A binder for this site on a substrate-binding domain-containing protein from Flavobacterium faces two chemical tasks. It must satisfy the backbone hydrogen bonds of a strand edge, and it must cover the greasy, lysine-bordered face of a neighbouring helix. No binding measurements lie behind this account; every structure and outcome is computed.

Target sequence: MPTNLTGTASIIKTLPKQDVYILDQTNNGLNDFPSVHQSFSKDIYAALQKGKLLLSKYKKMILIFPGDKEPLGMVDGFTKFCNDAAFENEIITGFEENTIHKGEVFIIPTDRHLVNVIEQAKRQDLIIGKDFGIISYNDTPLKKVVENGITTISTDFKVMGKTLAAMVLNSGKEQIENPSDLIIRNSL

Starting binder, a 64-residue minibinder: MSSDYYIITVERVKKGGGSSDIPIWLLEFPMNDNMKEFLEEFVEILEENKDDDGDIDITIEPFS

Folding the sequences together gives this model.
């Protein structure tokens, strides 16, 4: 990591293809290897489409994208959705003590920024899911209970494990996109 | 350089003494609920399908 390093792909290419499986993230240098991977651009676009009716109560979409460890496909899919749905949008590289404005919805790939946004909402006495929205990444049991439930975009990690195991057992060589979903909770 | 990768090696020993290592690249996979969900399903299915006269050994090592 990061997944986009050219040096990493060069090392992996020296290995026999039947002995290497790429999990979770891939890049252009790894297109010849079997994989079970996320389709970040397609997944965020589909998730935002699924949430479109809930999103319609908001005025501006903000993606927090630090750029160093998150896949660029998130930017592409986010931007495409906002353009197609005529949503005002912004991409920012971090969130510390930024001001939250009513009508904004934040898409937050990292838990560190999720905490910062929640803390700022408390300082501003804002109601999550009403005054502004939050969509987080990667579903966990914690996301069910924090702030009465955080909406997530999440790949299905159980299916990822099942799919990879099946590929290993059958010596499969496919490149398989793992399924993803929008898990709607009270933060949207 | 610090290690940013993990290799999951699955060794499948077949009848006749052959084996293969299958490195799987995991990026920044701390032991959290997501990694646990992945590993539980992955390991369970591999263990349930050991009826090919072989043992399945799984190791996780940092790679850098």
């Amino acid at each position: 990591m990061p997944t986009n390093l050219t040096g990493t792909a060069s090392i992996i290419k020296t290995l026999p293809k039947q002995d290497v499986y790429i999990l979770d993230q891939t890049n252009n240098g790894l297109n010849d290897f079997p994989s079970v991977h996320q389709s970040f651009s397609k997944d965020i676009y589909a998730a935002l489409q699924k949430g479109k009716l809930l999103l319609s109560k908001y005025k501006k979409m903000i993606l927090i994208f630090p750029g160093d460890k998150e896949p660029l496909g998130m930017v592409d899919g986010f931007t495409k959705f906002c353009n197609d749905a005529a949503f005002e949008n912004e991409i920012i590289t971090g969130f510390e003590e930024n001001t939250i404005h009513k009508g904004e919805v934040f898409i937050i790939p990292t838990d560190r920024h999720l905490v910062n946004v929640i803390e700022q909402a408390k300082r501003q006495d804002l109601i999550i899911g009403k005054d502004f929205g939050i969509i987080s990444y990667n579903d966990t049991p914690l996301k069910k209970v924090v702030e009465n439930g955080i909406t997530t975009i999440s790949t299905d990690f159980k299916v990822m494990g099942k799919t990879l195991a099946a590929m290993v057992l059958n010596s499969g060589k496919e490149q398989i996109e793992n399924p993803s979903d929008l898990i709607i909770r009270n933060s949207l | 350089m610090s290690s940013d990768y993990y290799i999951i090696t699955v060794e499948r020993v077949k009848k006749g003494g052959g084996s293969s290592d299958i490195p799987i690249w995991l990026l920044e996979f701390p032991m959290n609920d997501n990694m646990k969900e992945f590993l539980e399903e992955f390991v369970e299915i591999l263990e349930e399908n050991k009826d090919d006269d072989g043992d399945i050994d799984i190791t996780i090592e940092p790679f850098s």

The binder lays its second strand along the target's strand around Y21, and its helix against the target's F157 to L169. Each mutant is compared with its parent, the best design so far. Mutations always refer to the binder.

## Mutant 1

With I24L/N34H/E41V in place, the binder is predicted to match the parent. On the strand, L24 trades the target's Y21 and L164 side chains for L15 and backbone bonds. On the helix, H34 keeps the hydrogen bond to the target's D139 backbone, and V41 touches the same residues as glutamate. The parent stays.

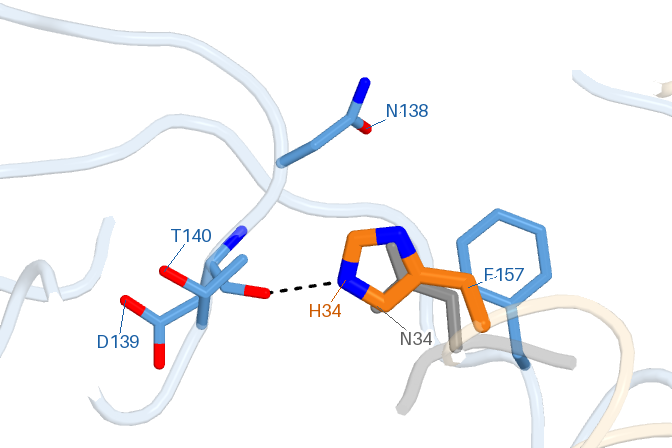
N34H beside the target's N138, D139, T140 and F157, with the old side chain gray, the new one orange and the target blue. In every panel, a dashed line is a polar contact in that particular model; a bond that most other predictions lack is treated as absent in the text.

## Mutant 2

With E28K/N34L/E37D, predicted binding holds steady. Loop residue 28 moves from the target's M1 to Q25, and D37 still reaches the target's K158. Leucine at 34 cannot bond to the target's D139 but lies against N138, T140 and F157, so packing may substitute for that bond. Nothing is kept.

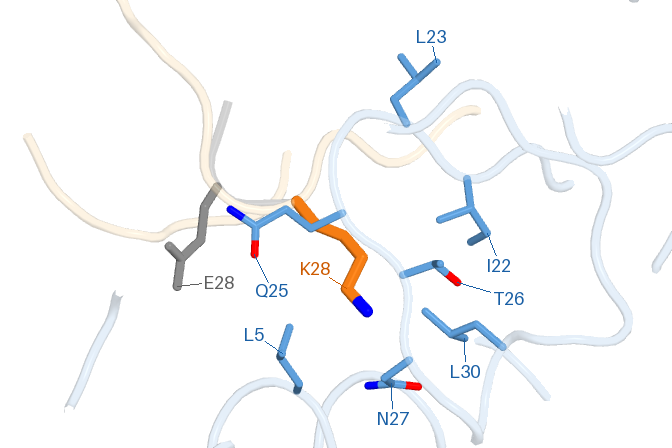
E28K near the target's L23, Q25 and L30, with the old binder laid onto the new pose.

## Mutant 3

Carrying P23Y/E41K/I45V, the binder plausibly binds better in the model. Unlike proline, Y23 has a backbone NH, and it adds a backbone bond to the target's D19 beside the one to Y21. Helix residues K41 and V45 keep their predecessors' partners. Fuller strand pairing may explain the gain, though no mutation is tested alone. This becomes the parent.

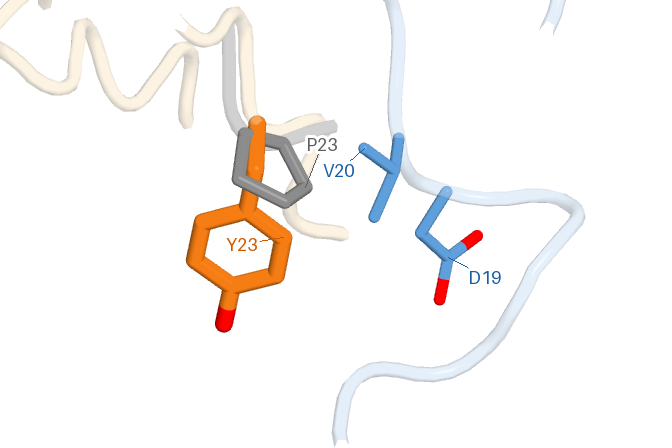
P23Y beside the target's D19 and V20.

## Mutant 4

N34Q/K41D appears detrimental to predicted binding. Q34 loses the bond to the target's D139, although L34 did without it. The short D41 forms a salt bridge with the target's K158 but leaves G161. Opposite charges alone evidently do not ensure a gain, and the parent stays.

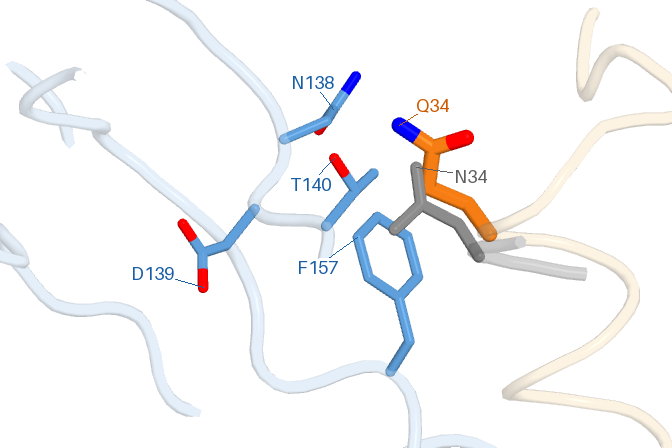
N34Q beside the target's N138, D139, T140 and F157.

## Mutant 5

With Y5F/F38I/K41R in place, the binder is expected to equal the parent. F5, on the first strand, loses a hydrogen bond to the target's T8. I38 gives up the target's L23, G161 and L164 but holds M160 and reaches F157, while R41 keeps lysine's contacts. A smaller hydrophobe seems tolerable at 38, but nothing is kept.

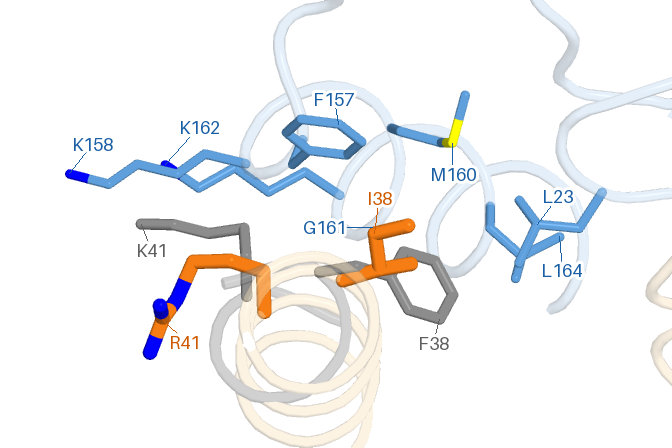
F38I and K41R against the target's L23 and helix residues from F157 to L164.

## Mutant 6

With I24L/F38H/L46F, predicted binding weakens sharply. The model finds no reliable pose, so there are no new contacts to read. Polar histidine may suit the target's L23, M160 and L164 poorly, or F46 may crowd its A165 and L169. I24L was tolerated earlier, in different company. The parent stays.

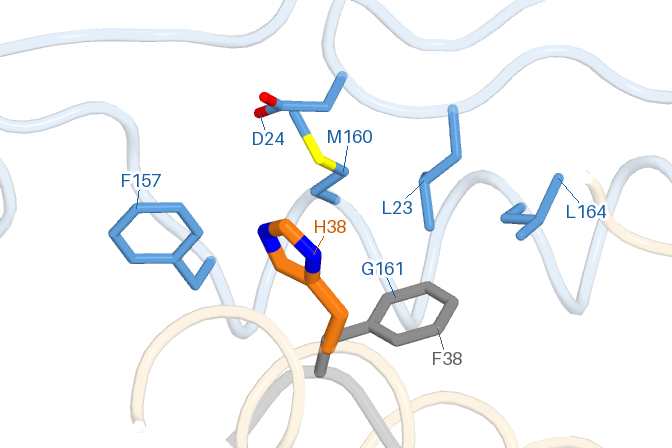
F38H with the target's L23, M160, G161 and L164.

## Mutant 7

Carrying F29L/E37D/K41E, the binder plausibly binds about the same in the model. Loop residue L29 lets go of the target's L23, D24 and F157. D37 rests against the target's K158, and E41 forms a salt bridge with K162 while still covering G161. Position 41 seems to accept either charge, and the parent stays.

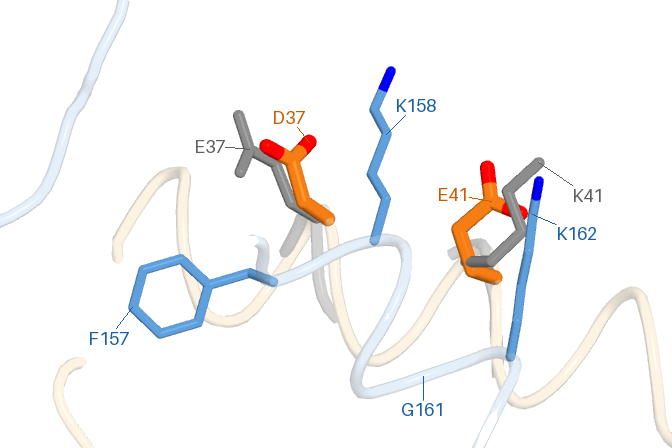
K41E and E37D beside the target's F157, K158, G161 and K162.

## Mutant 8

L26Y/L46R/F63M appears harmful to predicted binding. Y26 and M63 retain their contacts with the target's L23 and I11, respectively. R46, late in the helix, abandons the target's A165 and L169. A charged group is a poor match for that nonpolar patch, which may explain the loss. Nothing is kept.

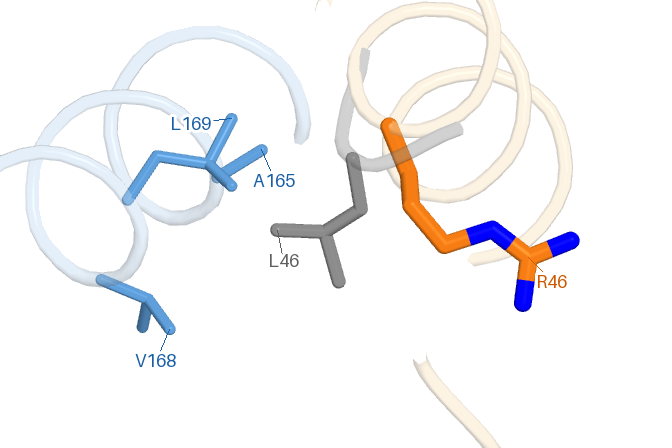
L46R near the target's A165, V168 and L169.

## Mutant 9

With L27A/F29Y/F38M in place, the binder is predicted to keep level with the parent. A27 only grazes the target, as leucine did, and Y29 leaves the patch around the target's L23. Flexible, nonpolar M38 still covers the target's L23, M160 and G161, again suggesting that 38 needs no ring. The parent stays.

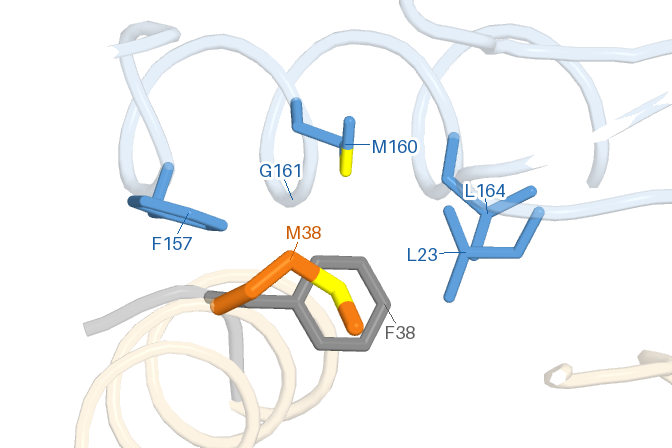
M38, from F38M, among the target's L23, F157, M160, G161 and L164.

## Mutant 10

With S3D/E28D/F29W, predicted binding is essentially unchanged. D3 makes no lasting contact, D28 gains a salt bridge with the target's K69, and the larger W29 reaches its M160. These added loop contacts bring no net benefit, and none of the mutations is kept.

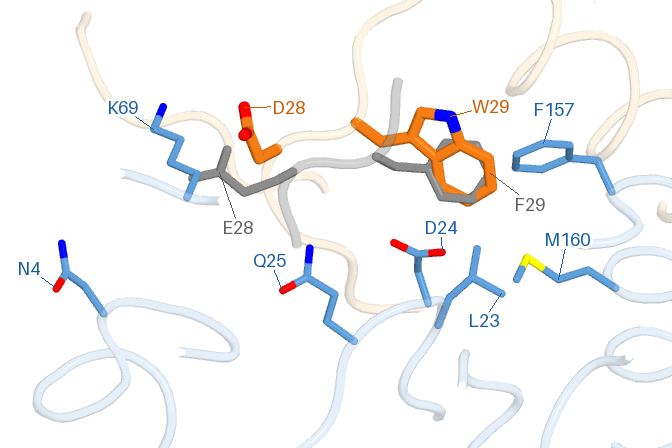
F29W and E28D near the target's L23, K69, F157 and M160.

## Mutant 11

Carrying W25F/L27M, the binder plausibly binds more tightly in the model. F25 keeps its backbone bonds to the target's Y21 and L23, and sits among I12, L15 and V20, exchanging I22 for V20. M27 adds a backbone bond to the target's L23. A better-fitting ring, longer strand pairing or both could be responsible. This becomes the parent.

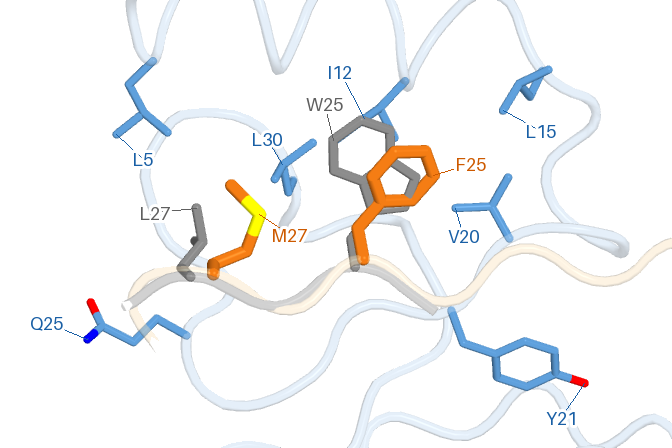
W25F and L27M near the target's I12, L15, V20 and Q25.

## Mutant 12

I22T/F25Y appears unfavourable for predicted binding. The smaller, polar T22 loses the target's D19 and V168. Y25 loses the target's L15 and V20, perhaps because its hydroxyl suits that greasy pocket poorly. The binder's M27 also drops its backbone bond. The parent stays.

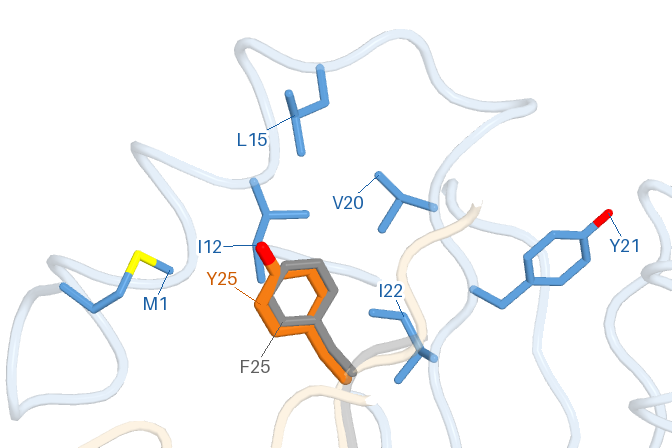
F25Y beside the target's I12, L15 and V20.

## Mutant 13

With Y23V/F25Y/N34F in place, the binder is predicted to fall far short of the parent. V23 loses its backbone bonds to the target's D19 and Y21, and Y25 leaves its pocket for the target's Y21, L164 and V168. The strand seems to have slipped out of register. F34 trades the bond to the target's D139 for packing. Nothing is kept.

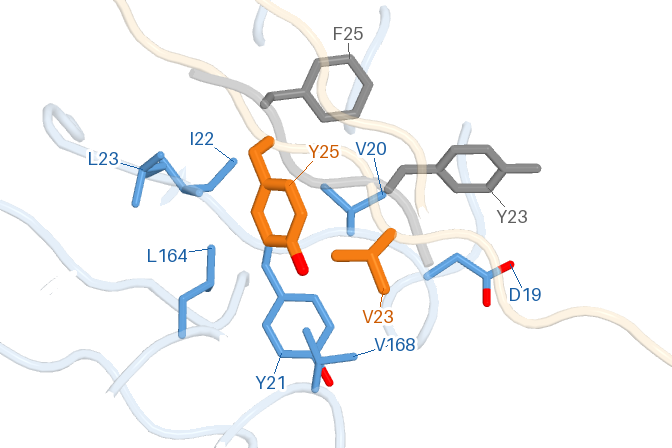
F25Y and Y23V near the target's D19, Y21, L164 and V168.

## Mutant 14

With D4T/E37I, predicted binding weakens. Neither residue at loop position 4 holds the target, and I37 touches the target's F157 and K158 just as glutamate did. Some strand contacts fade, including the backbone bond from the binder's M27, but the mutated residues' own contacts do not explain the loss. The parent stays.

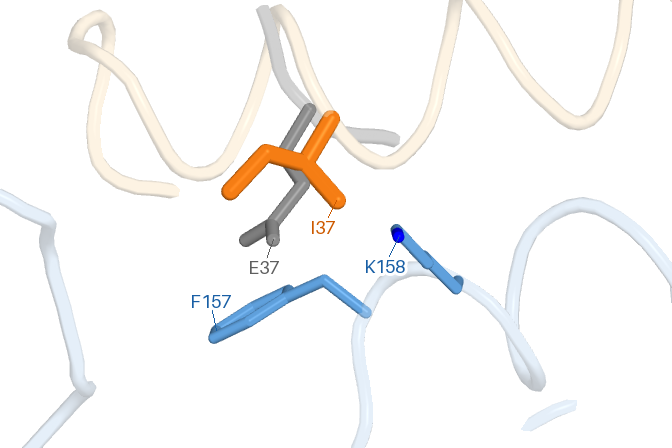
E37I beside the target's F157 and K158.

## Mutant 15

Carrying F25L/L26K/N34H, the binder plausibly binds worse in the model. L25 touches the target's I12 and I22 but loses L15 and V20, and the binder's M27 again loses its backbone bond. K26 gains a salt bridge with the target's D24, while H34 preserves the bond to D139. Poorer pocket filling may outweigh the new charge pair. Nothing is kept.

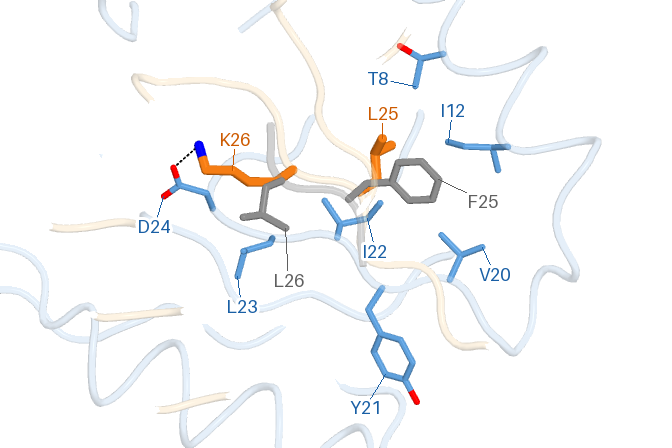
F25L and L26K near the target's I12, V20, L23 and D24.

## Mutant 16

S2Y/I22Y/I24P appears severely detrimental to predicted binding. Y2 loses a bond to the target's K69, Y22 only brushes D19, and P24 leaves Y21 and L164. The binder's Y23 also loses its backbone bonds. Proline in mid-strand probably disrupts pairing, though the bulky Y22 may contribute. The parent stays.

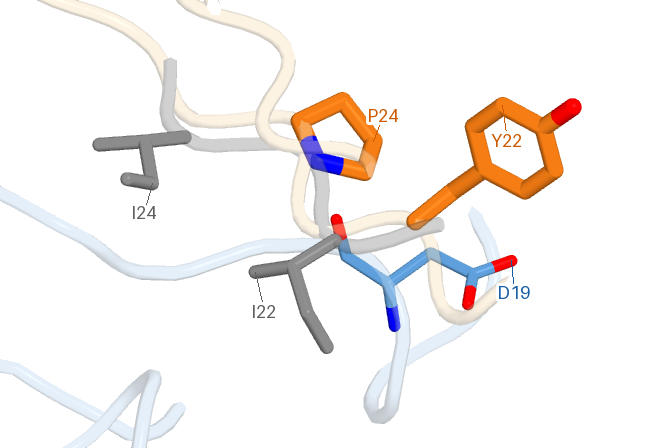
I24P and I22Y near the target's D19, with the old binder laid onto the new pose.

## Mutant 17

With S20R/L26V/E37V in place, the binder is predicted to outbind the parent. Where serine made no lasting contact, R20 bonds to the target's Q18 backbone and forms a salt bridge with D19. V26, a good strand former, stays on the target's L23, and V37 stays on F157 and K158. The arginine is the likeliest contributor, though it is not tested alone. This becomes the parent.

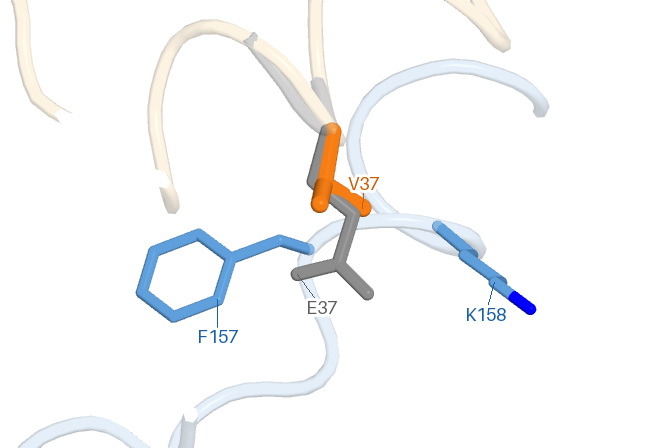
E37V beside the target's F157 and K158.

## Mutant 18

With V13S/I22V/D33E, predicted binding holds steady. Position 13 stays clear of the target, and E33, early in the helix, picks up its T140. V22 keeps the target's Y21 and V168, so a slightly smaller hydrophobe seems sufficient there. The parent stays.

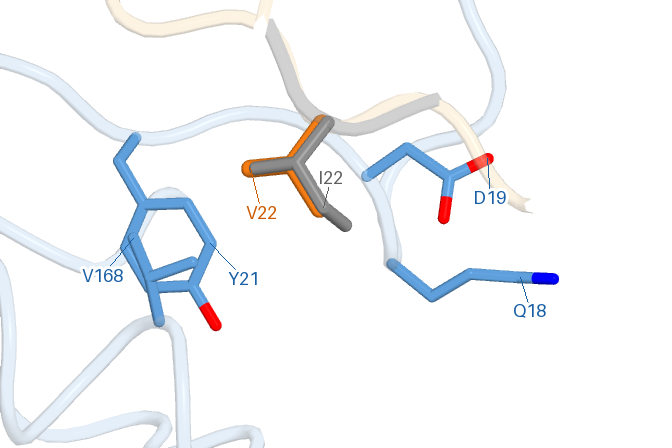
I22V near the target's Q18, D19, Y21 and V168.

## What the target wants

The best design is mutant 17, which carries S20R/P23Y/W25F/L26V/L27M/E37V/E41K/I45V and is predicted to bind far better than the start.

Final sequence: MSSDYYIITVERVKKGGGSRDIYIFVMEFPMNDNMKVFLEKFVEVLEENKDDDGDIDITIEPFS

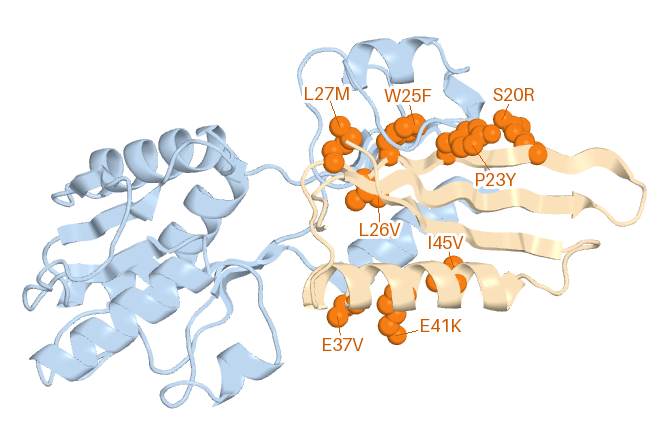
The final complex, with the target pale blue, the binder pale orange and side chains that differ from the start as orange spheres.

Above all, the predictions favor an unbroken strand, with binder residues 23, 25 and 27 bonding to the target's backbone from D19 to L23. They favor phenylalanine at 25 for the target's I12, L15 and V20, aliphatic side chains at 22, 24 and 26, and arginine at 20 beside the target's D19.

On the binder's helix, they favor nonpolar residues at 38, 42, 45 and 46, covering the target from M160 to L169, with leucine at 46. Binder positions 28, 29 and 41 are more forgiving, and salt bridges from 28 or 41 bring no evident gain.

Changes to avoid, each seen only alongside others, include proline within the strand, tyrosine or leucine at 25, threonine or tyrosine at 22, histidine at 38, and arginine or phenylalanine at 46.